# Editing an antibody against a glutaredoxin from Halothiobacillus

A phenylalanine sits immediately before the first active-site cysteine of this glutaredoxin, in a loop that the antibody studied here is modelled to cover. Aromatic rings like this one offer a binder a broad nonpolar surface, while the loop's backbone offers hydrogen bonds. Around it lie a proline, a tyrosine and a histidine, and further off a patch of charged residues. Edits to the antibody are tried one after another, each on the best design so far, called the parent. All structures and outcomes here are computed, not measured in a laboratory.

Target, a glutaredoxin (possibly one domain of it): MSEQTGSSSDTSSDVPIVEVYLSAFCPYCHFAKRLLKEQGLEFSTISVDFHSDRRAEMEQRSGRETVPQIFIGQTHVGGYDDLSALVSSGKLPALLEKERTRPHIQPNVQPDVHE

Starting antibody, VH and VL: VH: QVQLQQSGAELVKPGASVKLSCKASGYTSTGGSFYWVKQRPGQGLEWIGEIAPSNGNTNFNEKFKSKATLTVDKSSSTAYMQLSSLTSEDSAVYYCTRSYGGAYWGQGTLVTVSA VL: DIQMTQSPASLSVSVGETVTITCRASENIDNALAWYQQKQGKSPQLLVYAASKLLDGVPSRFSGSGSGTQYSLKINSLQSEDFGSYYCQHSVTYPYTFGGGTKLEIK

Residues are numbered sequentially along each chain, not by an antibody scheme. The phenylalanine is target F25, followed by C26, P27 and Y28. In the starting model, VL L46 and Y49 rest against F25, VL Y94 and Y96 cover P27, and VH Y100 reaches the region around R55 and E65.

Trial 1. VH A52F replaces a small alanine in CDR-H2 with a large aromatic residue. The A52F substitution is predicted to enhance affinity for the target, and the mutant becomes the new parent. Neither the alanine nor the phenylalanine makes a steady contact with the target in the models. The contacts therefore don't explain the gain.

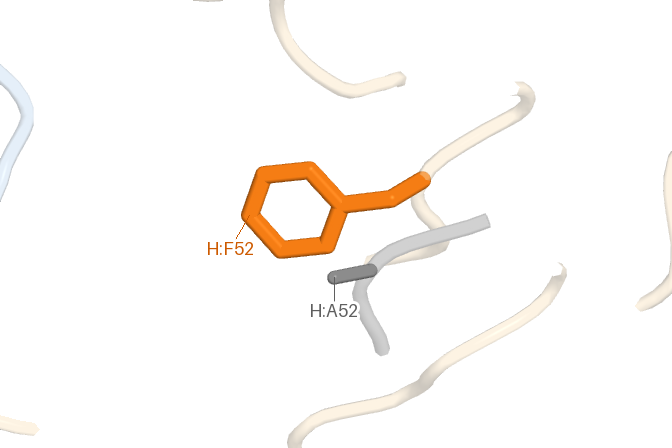
VH A52F, with the old side chain in gray and the new one in orange; no target residue is close enough to be drawn. Throughout, dashed lines are the polar contacts of just the one model drawn; the discussion ignores those that don't recur across predictions.

Trial 2. VH S99N swaps one small polar residue for a slightly larger one in CDR-H3. Summary for S99N: a neutral change, by prediction, so the parent stays. Serine only grazes target F25, and asparagine has no steady contact at all. Elsewhere, VH A103 comes to rest against target F50. With so little contact at position 99 to begin with, there is probably little to lose.

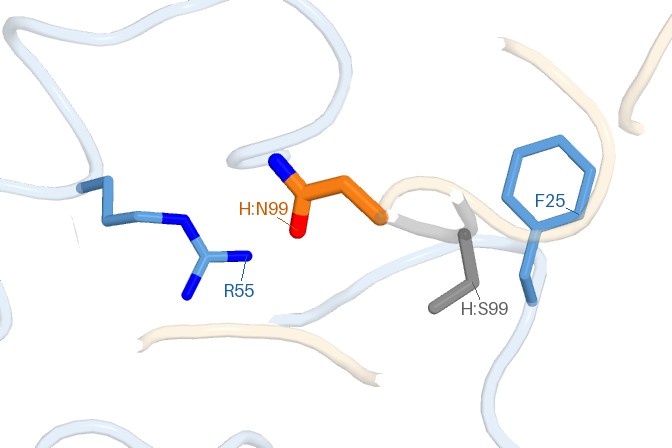
VH S99N in close-up, with target residues F25 and R55.

Trial 3. VL Y94L trades an aromatic residue in CDR-L3 for a branched aliphatic one. Scored Y94L. Predicted verdict: a large loss, and the parent is kept. In the parent, the tyrosine lies against target P27. The model doesn't place the leucine with any confidence, so its contacts can't be read. The loss of the aromatic ring is a plausible reason.

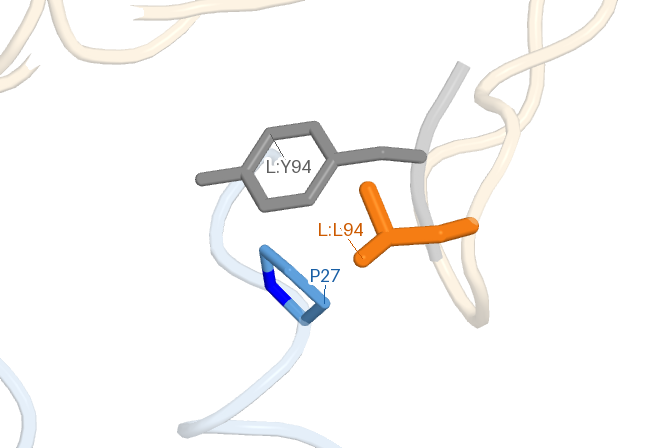
VL Y94L in close-up, with target residue P27.

Trial 4. Two edits arrive together: VH S29A in CDR-H1 and VL Y96W in CDR-L3. The S29A + Y96W substitution is predicted to enhance affinity for the target by a large margin, and the double mutant becomes the parent. VH S29 has only a slight contact with target R55, which alanine gives up. VL Y96 hydrogen-bonds to the backbone of target F25 and lies against P27; tryptophan loses that bond but covers both F25 and P27. VH A103 also gains contact with target F50. The larger aromatic surface may help, but the trial can't divide the credit between the edits.

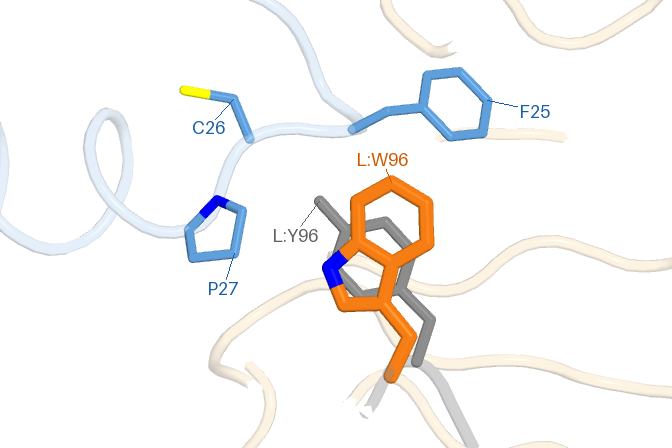
VL Y96W in close-up, with target residues F25, C26 and P27.

Trial 5. VL Y94R puts a long, positively charged side chain where the CDR-L3 tyrosine stands. Summary for Y94R: a large setback, by prediction, and the parent stays. In this parent, the tyrosine touches both target P27 and Y28. The arginine has no reliable modelled position. A charged, non-aromatic side chain is probably a poor substitute beside a proline and a tyrosine.

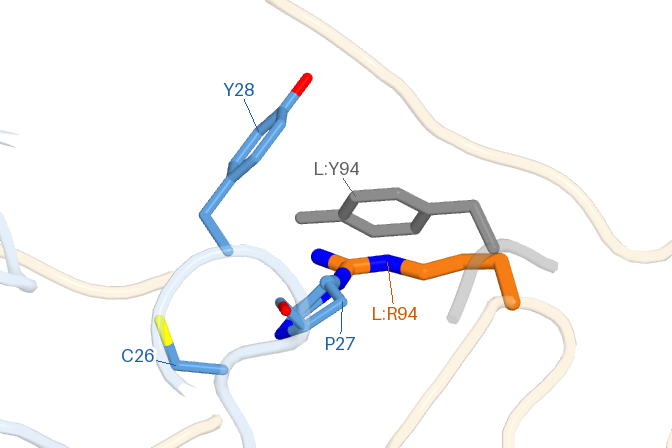
VL Y94R in close-up, with target residues C26, P27 and Y28.

Trial 6. VL S91P replaces a small polar residue in CDR-L3 with a rigid nonpolar one. Scored S91P. Predicted verdict: a loss, so the mutant is set aside. The serine side chain hydrogen-bonds to the backbone of target A24 and also touches F25. Proline keeps the F25 contact but not the bond, which its nonpolar side chain cannot make. That missing bond may contribute to the loss.

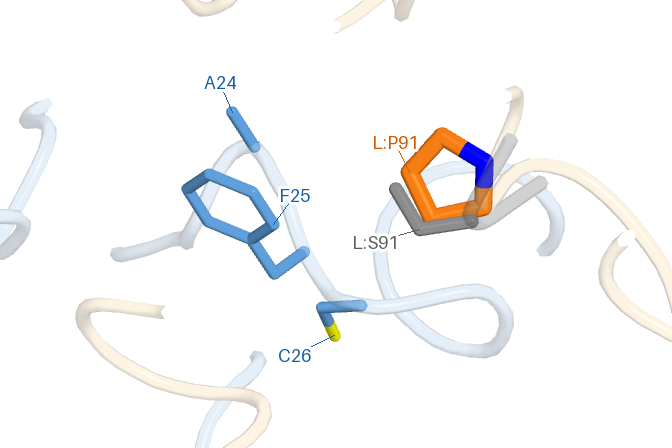
VL S91P in close-up, with target residues A24, F25 and C26.

Trial 7. VL Y94M tests a flexible, nonpolar side chain at the CDR-L3 tyrosine. The Y94M substitution is predicted to reduce affinity for the target strongly, and the parent is unchanged. Tyrosine's contacts with target P27 and Y28 have no dependable replacement, because the methionine isn't confidently placed. Methionine is nonpolar but has no ring, which again suggests that greasiness alone isn't enough here.

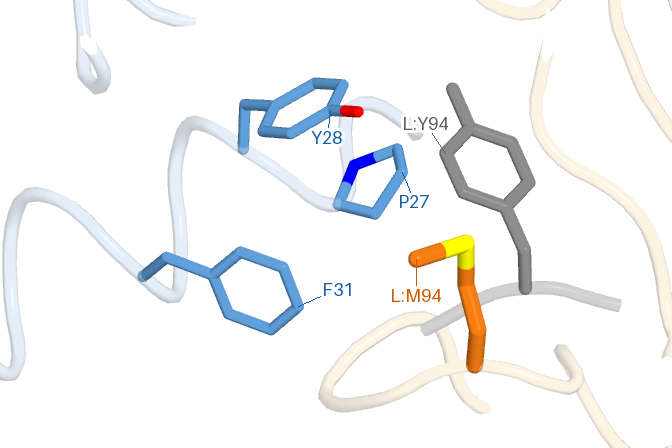
VL Y94M in close-up, with target residues P27, Y28 and F31.

Trial 8. VL Y49G removes the whole side chain from a framework tyrosine. Summary for Y49G: a large setback, by prediction, and the parent stays. The tyrosine lies against target F25 and F50; glycine leaves only a faint contact with A24 and F25. The antibody also shifts on the target. VH E50 gains a hydrogen bond and packing with target Y28, and VH F52 reaches Y28 too. In exchange, the salt bridge from VH K74 to target E65 disappears, as do the contacts of VH A103 and VL L46 with F50. Losing a large aromatic side chain probably costs more than the new contacts return.

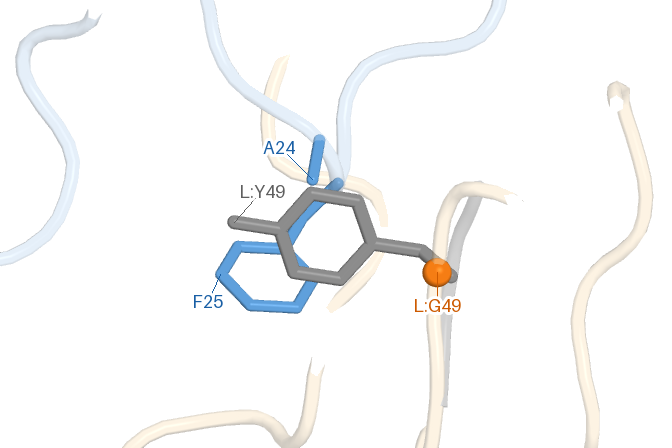
VL Y49G in close-up, with the old binder laid onto the new pose and target residues A24 and F25 drawn.

Trial 9. VL Y94L returns, this time on the newer parent. Scored Y94L. Predicted verdict: a large loss, and the parent stays. Here the leucine is placed, and it keeps target P27 but loses Y28. VL D30 gains a hydrogen bond and packing with target H30, and VH F52 meets T66. The VH K74 salt bridge to target E65 and the VL A32 contact with H30 are gone. The result fits a need for an aromatic ring at position 94.

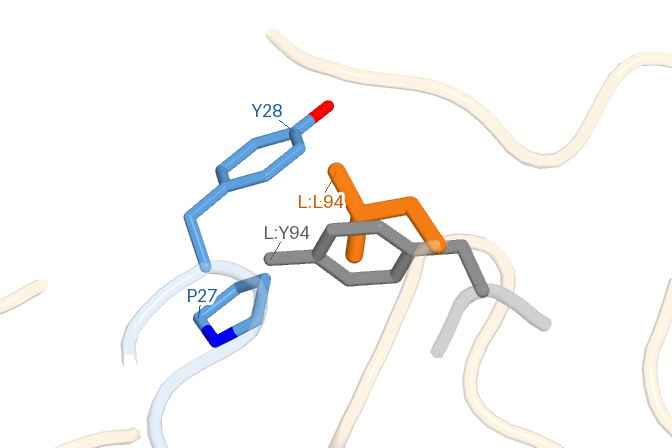
VL Y94L on the newer parent, with target residues P27 and Y28.

Trial 10. VL Y49R + Y94F changes the framework tyrosine to arginine and the CDR-L3 tyrosine to phenylalanine. The Y49R + Y94F substitution is predicted to reduce affinity for the target strongly, and the parent stays. Before the edits, Y49 covers target F25 and F50 while Y94 covers P27 and Y28. Neither new side chain is placed reliably. Arginine swaps an aromatic surface for a charge, a likely problem beside two phenylalanines. Phenylalanine keeps the ring, so its share of the loss remains unknown.

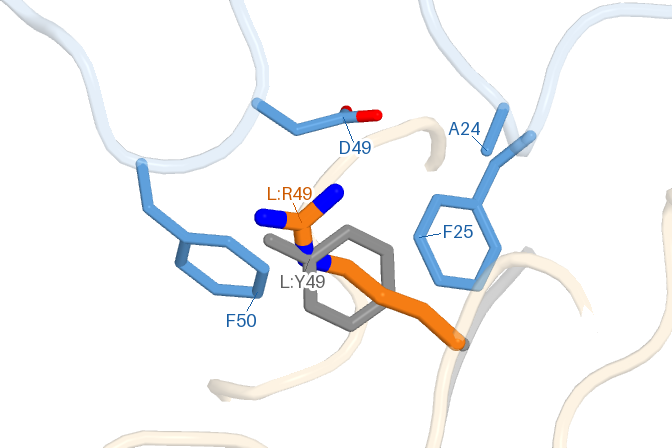
VL Y49R laid onto the earlier design's pose, with target residues A24, F25, D49 and F50.

Trial 11. VH Y100H + VL Y94I pairs a CDR-H3 edit with one in CDR-L3. Summary for Y100H + Y94I: a large setback, by prediction, and the parent is kept. VH Y100 touches target S23 and V67 and hydrogen-bonds to the backbone of V67; histidine instead bonds to and lies against R55. VL I94 keeps target P27 but loses Y28. VH G101 gains a backbone-to-backbone hydrogen bond with target F50, while VH A103 moves from F50 to F25. Isoleucine's missing ring may matter, but the pair doesn't isolate it.

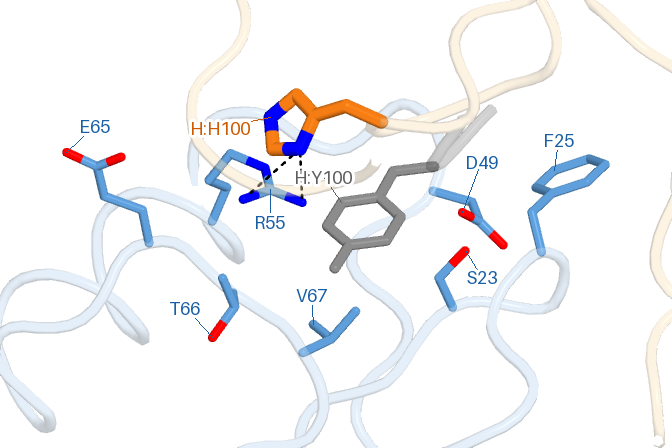
VH Y100H in close-up, with target residues S23, F25, D49, R55, E65, T66 and V67.

Trial 12. VL S91D gives the small CDR-L3 serine position a negative charge. Scored S91D. Predicted verdict: a large loss, so the parent stays. Aspartate still touches target F25, but its hydrogen bond goes to the backbone of F25 rather than A24. VL Y49 gains contact with target D49, and the VH K74 salt bridge to E65 is lost. The added charge may be unwelcome, though the contacts alone don't account for so large a drop.

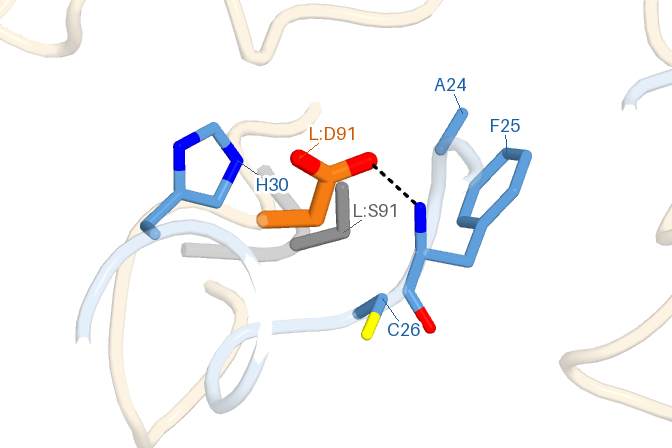
VL S91D in close-up, with target residues A24, F25, C26 and H30.

Trial 13. VL W96K replaces the CDR-L3 tryptophan with a long, positively charged side chain. The W96K substitution is predicted to enhance affinity for the target, and the mutant becomes the new parent. Tryptophan lies against target F25 and P27; lysine keeps P27 and hydrogen-bonds to the backbone of F25. VH T30 gains a backbone hydrogen bond to target E65, VH F52 now meets Y28, and VH Y100 bonds to E59. Three contacts go: VH K74 with E65, VH A103 with F50, and the VL S91 bond to A24. Lysine's mix of a long nonpolar stretch and a polar end may suit this spot.

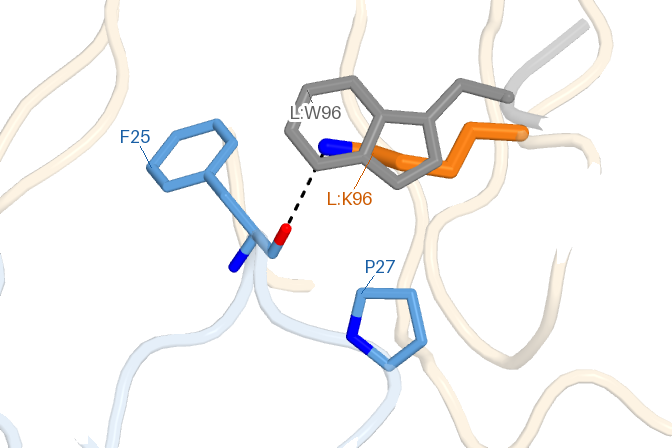
VL W96K in close-up, with target residues F25 and P27.

Trial 14. VH Y100N shortens the CDR-H3 tyrosine to a small polar residue. Summary for Y100N: a neutral change, by prediction, and the parent stays. The tyrosine touches target R55, M58 and E65, and hydrogen-bonds to E59 and to the backbone of E65. Asparagine keeps only a hydrogen bond to R55. So many lost contacts would suggest a penalty, and the model gives no clear reason why none appears.

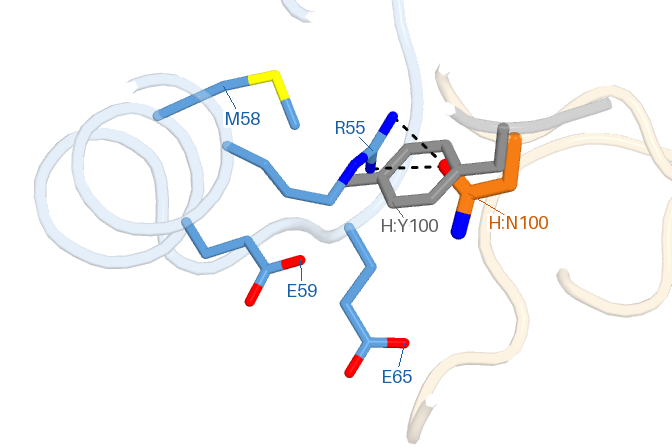
VH Y100N in close-up, with target residues R55, M58, E59 and E65.

Trial 15. VH Y100L + VL L55K makes CDR-H3 less polar and places a positive charge in CDR-L2. Scored Y100L + L55K. Predicted verdict: neutral, so the parent stays. VH L100 touches target R55 and V67 but gives up the tyrosine's hydrogen bonds. VL K55 still lies against target F50, as leucine does. The VH T30 backbone bond to E65 is lost. Either both edits are tolerated or their effects cancel; the pair can't say which.

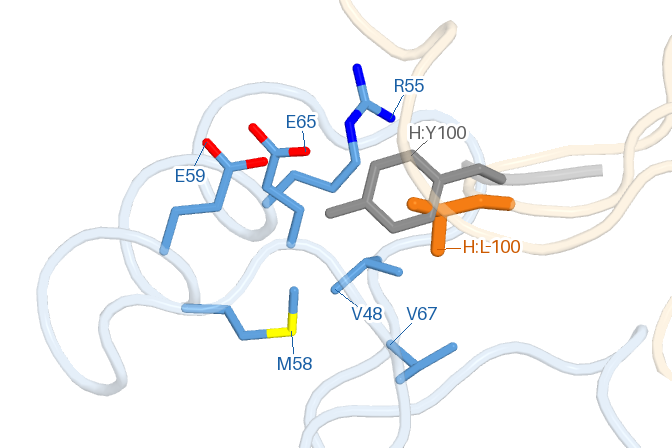
VH Y100L in close-up, with target residues V48, R55, M58, E59, E65 and V67.

The best design is therefore the mutant from trial 13. It carries VH S29A, VH A52F and VL Y96K relative to the start, and is predicted to bind far better than the starting antibody.

Final antibody, VH and VL: VH: QVQLQQSGAELVKPGASVKLSCKASGYTATGGSFYWVKQRPGQGLEWIGEIFPSNGNTNFNEKFKSKATLTVDKSSSTAYMQLSSLTSEDSAVYYCTRSYGGAYWGQGTLVTVSA VL: DIQMTQSPASLSVSVGETVTITCRASENIDNALAWYQQKQGKSPQLLVYAASKLLDGVPSRFSGSGSGTQYSLKINSLQSEDFGSYYCQHSVTYPKTFGGGTKLEIK

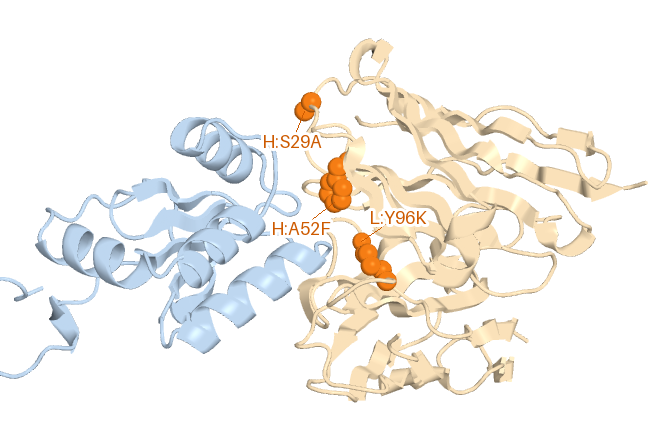
The whole final complex, with the target in pale blue, the binder in pale orange, and the side chains that differ from the start as orange spheres.

What this target wants, as far as the predictions go, is an aromatic light-chain surface against its active-site loop. VL Y94 is the clearest case. Leucine, methionine and arginine each lose heavily there alone, so the predictions favor keeping the tyrosine over P27 and Y28. Isoleucine and phenylalanine fail only in pairs, which leaves them less certain. VL Y49, against F25 and F50, also looks important: glycine loses heavily alone, and arginine does so in a pair.

VL 91 favors a small, uncharged polar residue. Proline and aspartate both lose, yet the serine's bond to A24 is absent from the final model, so that bond can't be the whole story. At VL 96, lysine is favored over tryptophan, combining contact with P27 and a hydrogen bond to the backbone of F25.

On the heavy chain, phenylalanine at 52 is favored over alanine, although its contact with Y28 appears only in later models. VH 100 seems tolerant: asparagine is neutral alone and leucine neutral in a pair, while histidine's loss is tangled with the edit at VL 94. The salt bridge from VH K74 to E65 vanishes in losing mutants and in the final design alike, so it is a poor guide.

The predictions advise against stripping the rings from VL 49 and 94, or putting a negative charge at VL 91. A positive charge depends on its place: it is favored at VL 96 and disfavored at VL 94.